# Reshaping a nanobody against Endodeoxyribonuclease I

On Endodeoxyribonuclease I, the surface this nanobody covers runs from a hydrophobic patch, along the edge of a strand, to helices and loops rich in charged residues. All structures and effects on binding described here are computed, not measured.

Target sequence: MALINKIIIHCAATPNGVRLGQTGKNGKSAAAIIDSWHAARGFRRNINNFIAFNRHLEHIGYHFVIDTDGTVATGRKVGEIGAHCKGQNQGSIGICLVGTDRFTLRQWDALAQLIKDLATQYPHATLHGHREFAAKICPGFDVSEWVDNDFVPLADHVIGELST

Starting nanobody: QVQLQESGGGLVQPGGSLRLSCSASGSIDSFYSMGWYRQALGKQRELVANIYSGGGTKYIDSVKGRFTISRDNAKNMVYLQMNSLKPEDTAVYFCNAKGPIPIAQRRSDHYWGQGTQVTVSS

Structure prediction before any mutation:
Amino acid sequence: MALINKIIIHCAATPNGVRLGQTGKNGKSAAAIIDSWHAARGFRRNINNFIAFNRHLEHIGYHFVIDTDGTVATGRKVGEIGAHCKGQNQGSIGICLVGTDRFTLRQWDALAQLIKDLATQYPHATLHGHREFAAKICPGFDVSEWVDNDFVPLADHVIGELST
Amino acid sequence: QVQLQESGGGLVQPGGSLRLSCSASGSIDSFYSMGWYRQALGKQRELVANIYSGGGTKYIDSVKGRFTISRDNAKNMVYLQMNSLKPEDTAVYFCNAKGPIPIAQRRSDHYWGQGTQVTVSS
Repeated sequence: MALINKIIIHCAATPNGVRLGQTGKNGKSAAAIIDSWHAARGFRRNINNFIAFNRHLEHIGYHFVIDTDGTVATGRKVGEIGAHCKGQNQGSIGICLVGTDRFTLRQWDALAQLIKDLATQYPHATLHGHREFAAKICPGFDVSEWVDNDFVPLADHVIGELST
Repeated sequence: QVQLQESGGGLVQPGGSLRLSCSASGSIDSFYSMGWYRQALGKQRELVANIYSGGGTKYIDSVKGRFTISRDNAKNMVYLQMNSLKPEDTAVYFCNAKGPIPIAQRRSDHYWGQGTQVTVSS
């Protein structure tokens, strides 16, 4: 089992502000919907891993998914090798924000809190965006700019106006 | 300590081309990114282009299709190829490097070159 040395932020490349998870008694979470997309892409978890953690998510490549309402769902267990960043899956945590390049304040708050919690558990890990490792816009913003902005949401990347 | 030195600036006519170079002293193996910023007289410094350690790139809209950032890790060099230059590209161009972002820190480390003047004039 590899040490966690990187935390990599992604977006789902879905419409900004559009919730992915379904409401209602039998509605699927954002993680369950992404699991079906990852199944179609050929991603699979080891059976011993998904039986032990999130048994019904057999394919999802991310460790965390943050929907537009700020709900944080788990995918793969932290420490399980993900499928979210070619060449970087071992030793990393993949966090996916629903959307493309503008996120709700609840998503920004949930992301900041999750990063704070992970910093306690993995204080030596480095923080990254998917665009660092591929020719993509994902996660739709520059993580170093967010960090330099004291983890305050970046004004150009908020759904609606950034409140003053 | 990382030291950055730019070269390749100069005077060029509109529509012309320049290639800026940035040499780095010291290790750049684990930089978060390297890039180019520019500052026109009386204006704030602005991002032009960034290249991340894994090869991804970012450009501001006004230079897309005209400028290309690249790097040569063996030579510790980053380049900005600037084509179809316009008078509004006139500025001092600065090489920049950002260190890794430890999750427990609140800031990334930034390193800057001294700048090279680019002037686009008829």

Numbering is sequential along each chain and follows no antibody scheme. Each mutant is made from, and compared with, the current lead, initially the starting nanobody.

## G54L/K98N

Binder G54 in CDR2 forms a backbone hydrogen bond with target E132, and K98 in CDR3 bonds to target S144. What do leucine and asparagine do here?

The pair is predicted to be harmful. Both bonds survive and L54 reaches target F133, so the contacts do not explain the loss.

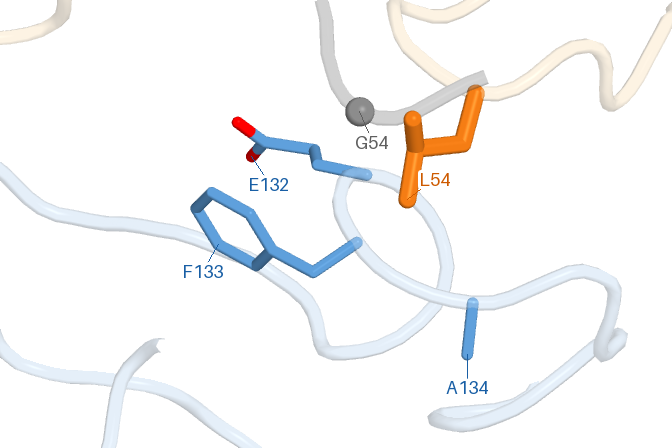
G54L beside target E132 and F133, with the old side chain gray, the new one orange and target residues blue. Each close-up shows one of several predicted models, with close polar atoms joined by dashes; only those that persist from model to model count as bonds in the text.

## G54I/I103K

Binder G54 bonds to target E132, while I103 in CDR3 nestles among target I7, I115, L118, A119, P123 and A125. How do isoleucine and lysine fare?

This mutant is expected to be a far weaker binder, and it cannot be placed reliably. Burying a charge or crowding CDR2 could be responsible.

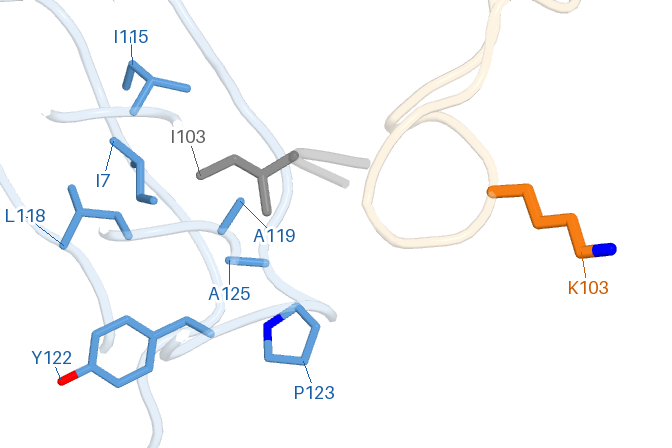
I103K laid onto the earlier pose, among target I7, I115 and L118.

## P102L/S108G

In CDR3, P102 grazes target A125 and T126, and S108 hydrogen-bonds to target D148. What if they become leucine and glycine?

The changes are predicted to be very harmful. No dependable complex emerges, perhaps because losing proline and adding glycine loosens the loop.

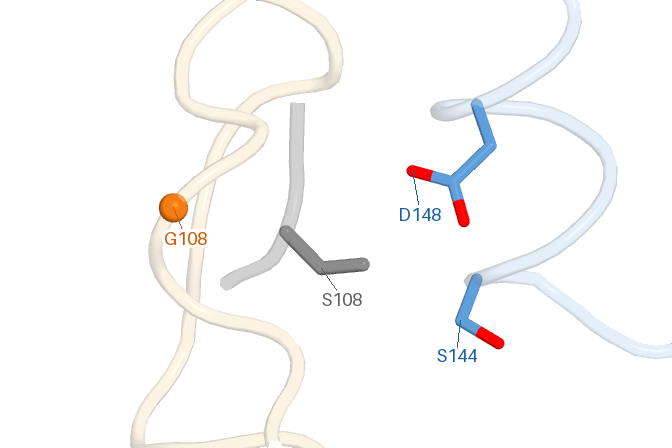
S108G laid onto the earlier pose, near target S144 and D148.

## Y52T/I103L

Binder Y52 in CDR2 rests against target R131 and E132 and hydrogen-bonds to D142, while binder I103 occupies the hydrophobic patch. What follows from threonine and leucine?

Weaker binding is expected. T52 bonds to the backbone of target R131 but misses D142, and L103 gains target L127 while leaving I115, L118 and P123. Either loss may matter.

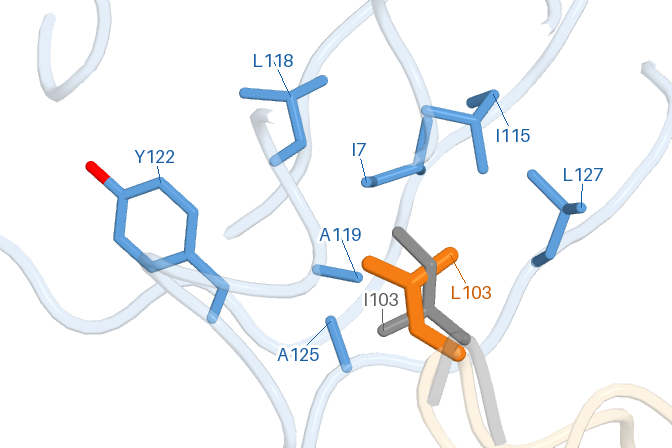
I103L with target I7, A119, A125 and L127.

## Y32Q/Y52R

Binder Y32 in CDR1 hydrogen-bonds to target E132, D142 and S144, and binder Y52 also bonds to D142. How do glutamine and arginine compare?

Together they are predicted to be harmful. Q32 keeps only target E132, and neither residue bonds to D142. R52 sits near target R131, which probably repels it.

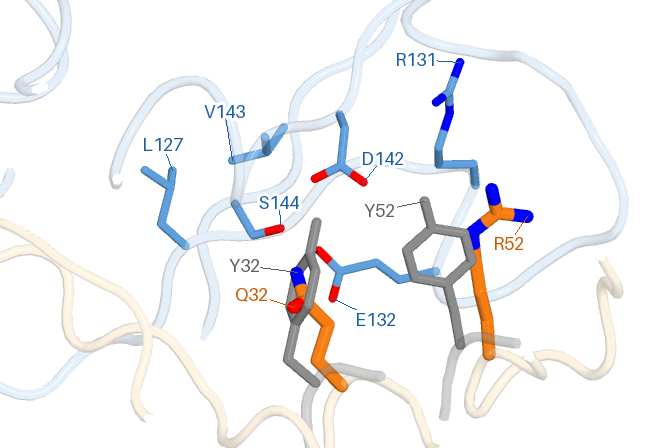
Y32Q/Y52R with target R131, E132 and D142.

## G54Y

Binder G54 holds target E132 through its backbone. What does tyrosine alone do?

The result is expected to be a weaker binder. Y54 bonds to target Q88 and leans on F133, but the backbone bond disappears. Glycine may allow a close approach that bulky side chains disturb.

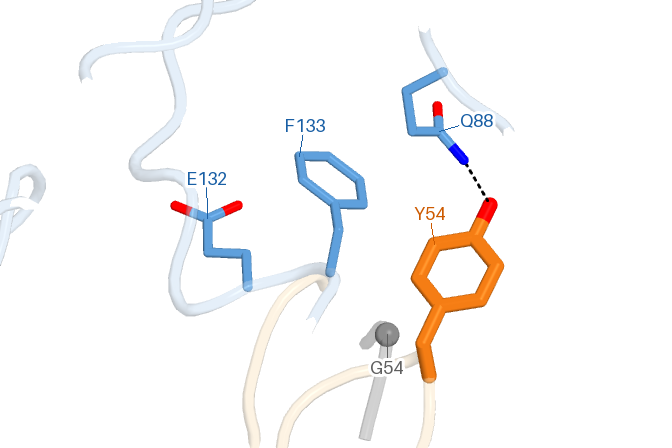
G54Y with target Q88, E132 and F133.

## G56Y/P102S

Binder G56 in CDR2 only brushes target R131, E132, A134 and A135, and binder P102 skims the strand edge. What happens with tyrosine and serine?

The pair is predicted to be helpful, and both enter the current lead. Y56 spreads over target R131, A135, K136 and I137, while S102 stays peripheral. The ring probably fills unused surface, though its effect is not isolated.

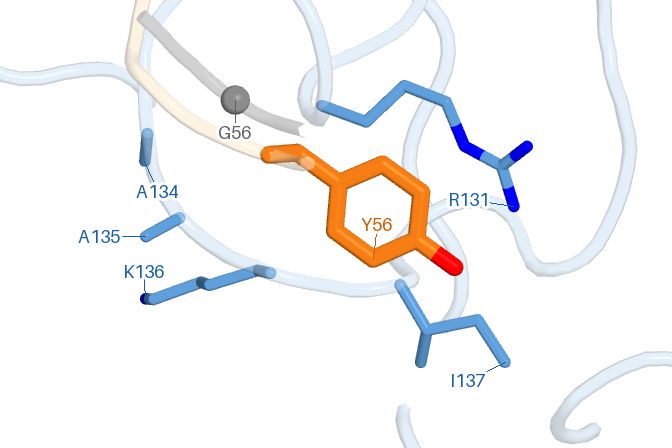
G56Y with target R131, A135, K136 and I137.

## A104Y/R106Y

In CDR3, A104 touches target P123 and R106 lies against target F151. What if both become tyrosine?

This mutant is expected to bind more weakly. Both contacts persist and Y106 adds target A119, leaving no clear explanation.

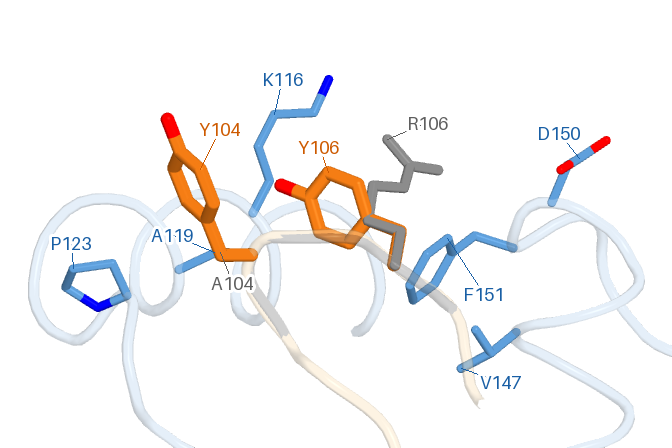
A104Y/R106Y with target A119, P123 and F151.

## S33R

Binder S33 in CDR1 has no lasting partner on the target. How does arginine fare?

It is predicted to be helpful and joins the current lead. R33 forms salt bridges with target D142 and E145, and binder K98 gains one with target D148. Positive charge seems to suit this acidic stretch.

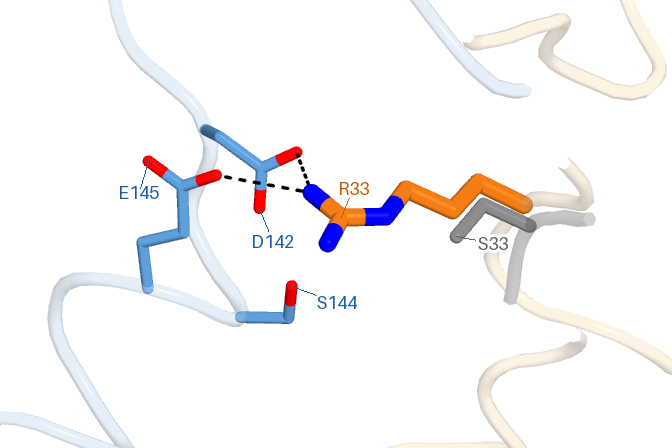
S33R with target D142, S144 and E145.

## G54F/I103D

Binder G54 now bonds to the backbones of target E132 and A135, and binder I103 still fills the hydrophobic patch. What do phenylalanine and aspartate bring?

A much weaker binder is expected, with no trustworthy placement. Aspartate would probably shed water without finding a countercharge, and phenylalanine may obstruct CDR2.

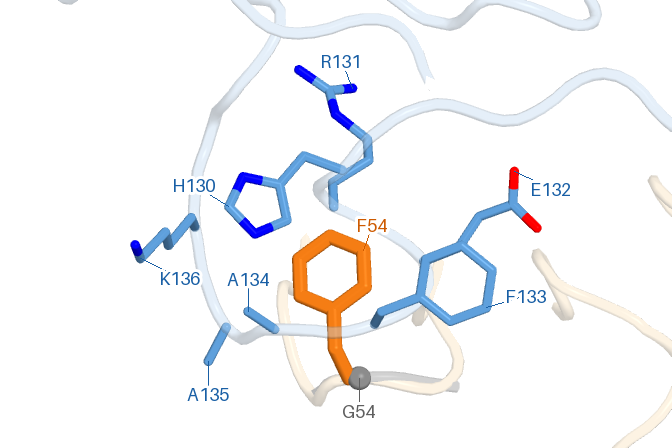
G54F laid onto the earlier pose, near target E132, F133 and A135.

## Y32S/I101V

Binder Y32 contacts target E132 and D142 through S144. In CDR3, I101 pairs with the backbone of target L127 and touches V143, S144 and V147. What if they shrink to serine and valine?

The changes are predicted to be harmless, but are not kept. S32 retains only target E132, while V101 preserves the backbone bond and most packing. The tyrosine's contacts appear dispensable here.

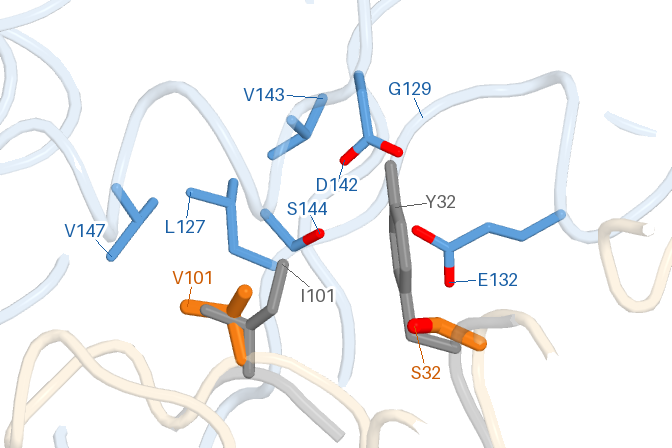
Y32S/I101V with target L127, E132, S144 and V147.

## Y52F/Y56R

Binder Y52 hydrogen-bonds to target D142, and binder Y56 covers target R131 and A135 through I137. How do phenylalanine and arginine perform?

The prediction is that they are very harmful. F52 loses steady contact, and R56 gives up the ring's packing and approaches target R131. Repulsion plausibly compounds the missing hydrogen bond.

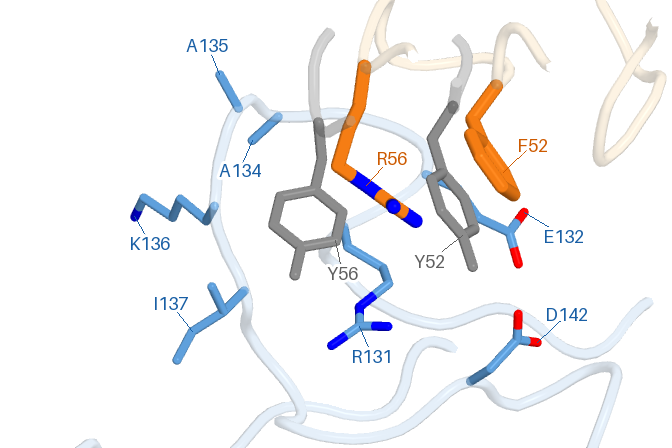
Y52F/Y56R with target R131, K136 and D142.

## F31D/R106F

Binder F31 in CDR1 makes no consistent contact, and binder R106 rests on target F151. What comes of aspartate and phenylalanine?

This mutant is expected to be a stronger binder and becomes the current lead. D31 forms a salt bridge with target K6 and touches H128, while F106 settles against target I115, K116, V147 and F151. Charge pairing and hydrophobic burial may both contribute.

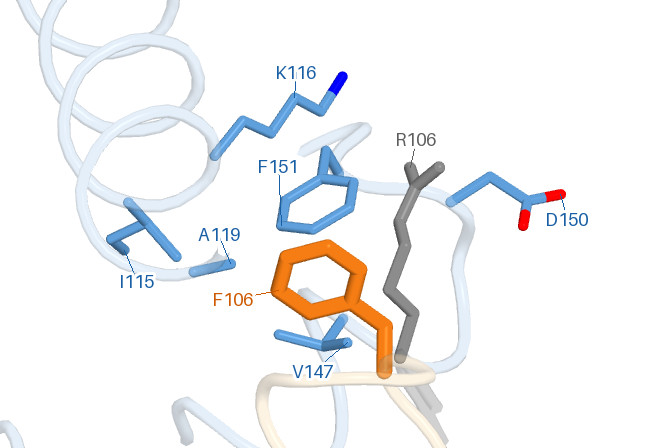
R106F with target I115, K116, V147 and F151.

## Y52F/G55S

Binder Y52 bonds to target D142, and nearby G55 lightly touches target A135. What if they become phenylalanine and serine?

The combination is predicted to be harmful. F52 still meets target E132 but cannot bond to D142, and S55 adds nothing new. The missing hydroxyl is a likely cause, although binder K58 also loses a salt bridge with target E145.

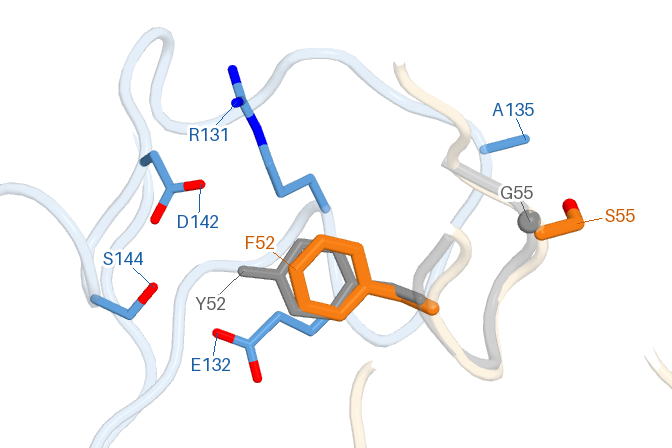
Y52F/G55S with target E132, A135 and D142.

## P100D/I101V

In CDR3, P100 lies on target T126 and H128, and I101 on target L127, S144 and V147. How do aspartate and valine fare?

Far weaker binding is expected. The packing remains, but D100 sits near target E132, and binder D31 loses its bridge to target K6. Since valine was tolerated earlier, suspicion falls on the added negative charge.

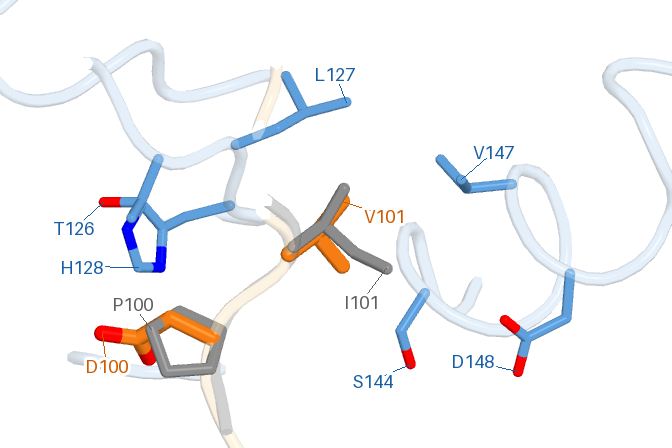
P100D/I101V with target T126, L127 and H128.

## Y56D/K58H

In CDR2, Y56 bonds to target R131 and covers K136 and I137, while K58 pairs with target E145. What do aspartate and histidine do?

They are predicted to be very harmful. D56 forms a salt bridge with target R131 but leaves I137, and H58 loses target E145. The new bridge apparently cannot repay those losses.

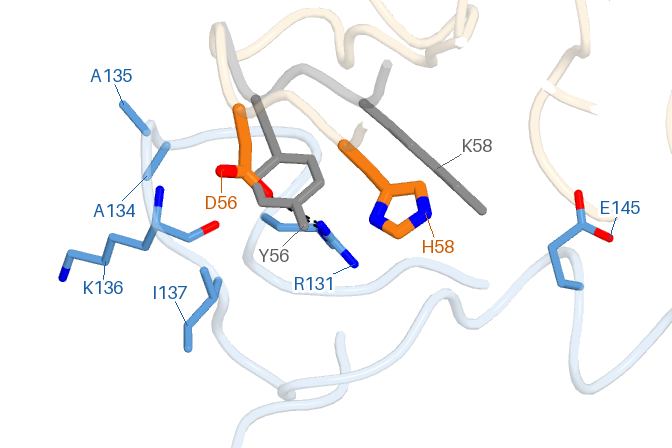
Y56D/K58H with target R131, I137 and E145.

## I101R

Binder I101 fits against target L127, S144 and V147. What happens with arginine?

A weaker binder is expected. R101 keeps its backbone bond and gains a salt bridge with target D148, but binder I103 loses target I7, P123 and its bond to A125. The long side chain probably displaces the loop.

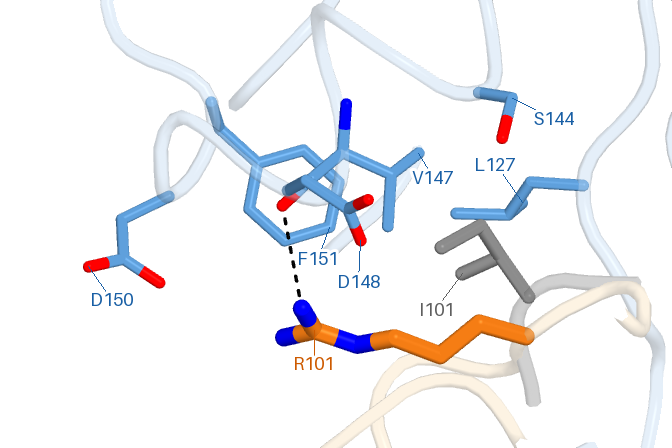
I101R with target L127, V147 and D148.

## I103S

Binder I103 contacts target I7, I115, A119 and P123 and pairs with the backbone of A125. How does serine compare?

It is predicted to be harmless, and the current lead stays unchanged. S103 loses target I7 and I115 but keeps the backbone pairing and adds a hydrogen bond to A125. Binder F106 extends to target A119 and L127, which may compensate.

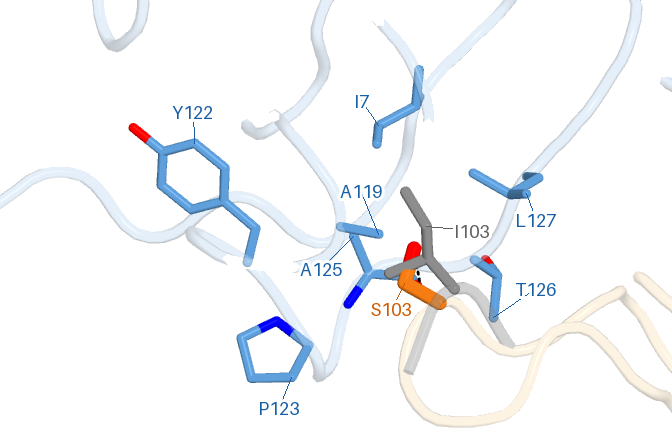
I103S with target A119, P123 and A125.

## What this target wants

The best design carries F31D/S33R/G56Y/P102S/R106F and is expected to be a far stronger binder than the start.

Final sequence: QVQLQESGGGLVQPGGSLRLSCSASGSIDSDYRMGWYRQALGKQRELVANIYSGGYTKYIDSVKGRFTISRDNAKNMVYLQMNSLKPEDTAVYFCNAKGPISIAQFRSDHYWGQGTQVTVSS

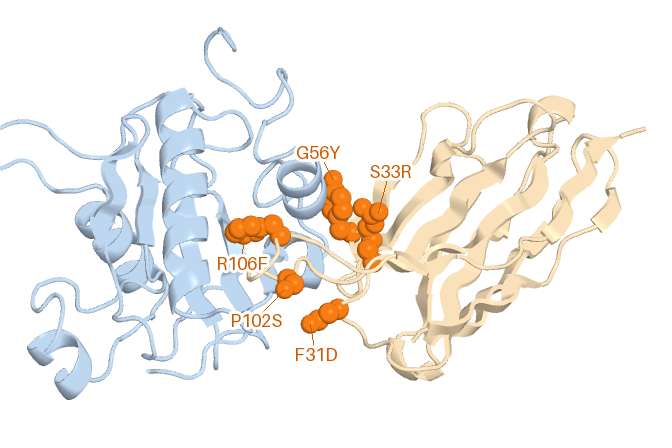
The final complex, with the target pale blue, the binder pale orange and side chains that differ from the start as orange spheres.

The predictions favor a CDR3 whose positions 101 and 103 pair with the backbones of target L127 and A125. Binder position 101 suits isoleucine or valine, with proline before it. Position 103 accepts isoleucine or, with F106 covering the neighboring hydrophobic surface, serine.

In CDR2, they favor Y52 bonding to target D142, glycine at 54, tyrosine at 56, and K58 facing target E145. In CDR1, they favor aspartate at 31 near target K6 and arginine at 33, although its salt bridges do not persist in the final model.

They argue against bulk at binder position 54, positive charge beside target R131, and charged residues at binder positions 100, 101 and 103, though much of that evidence comes from paired changes. A new salt bridge is not predicted to pay when it costs established packing or backbone bonds.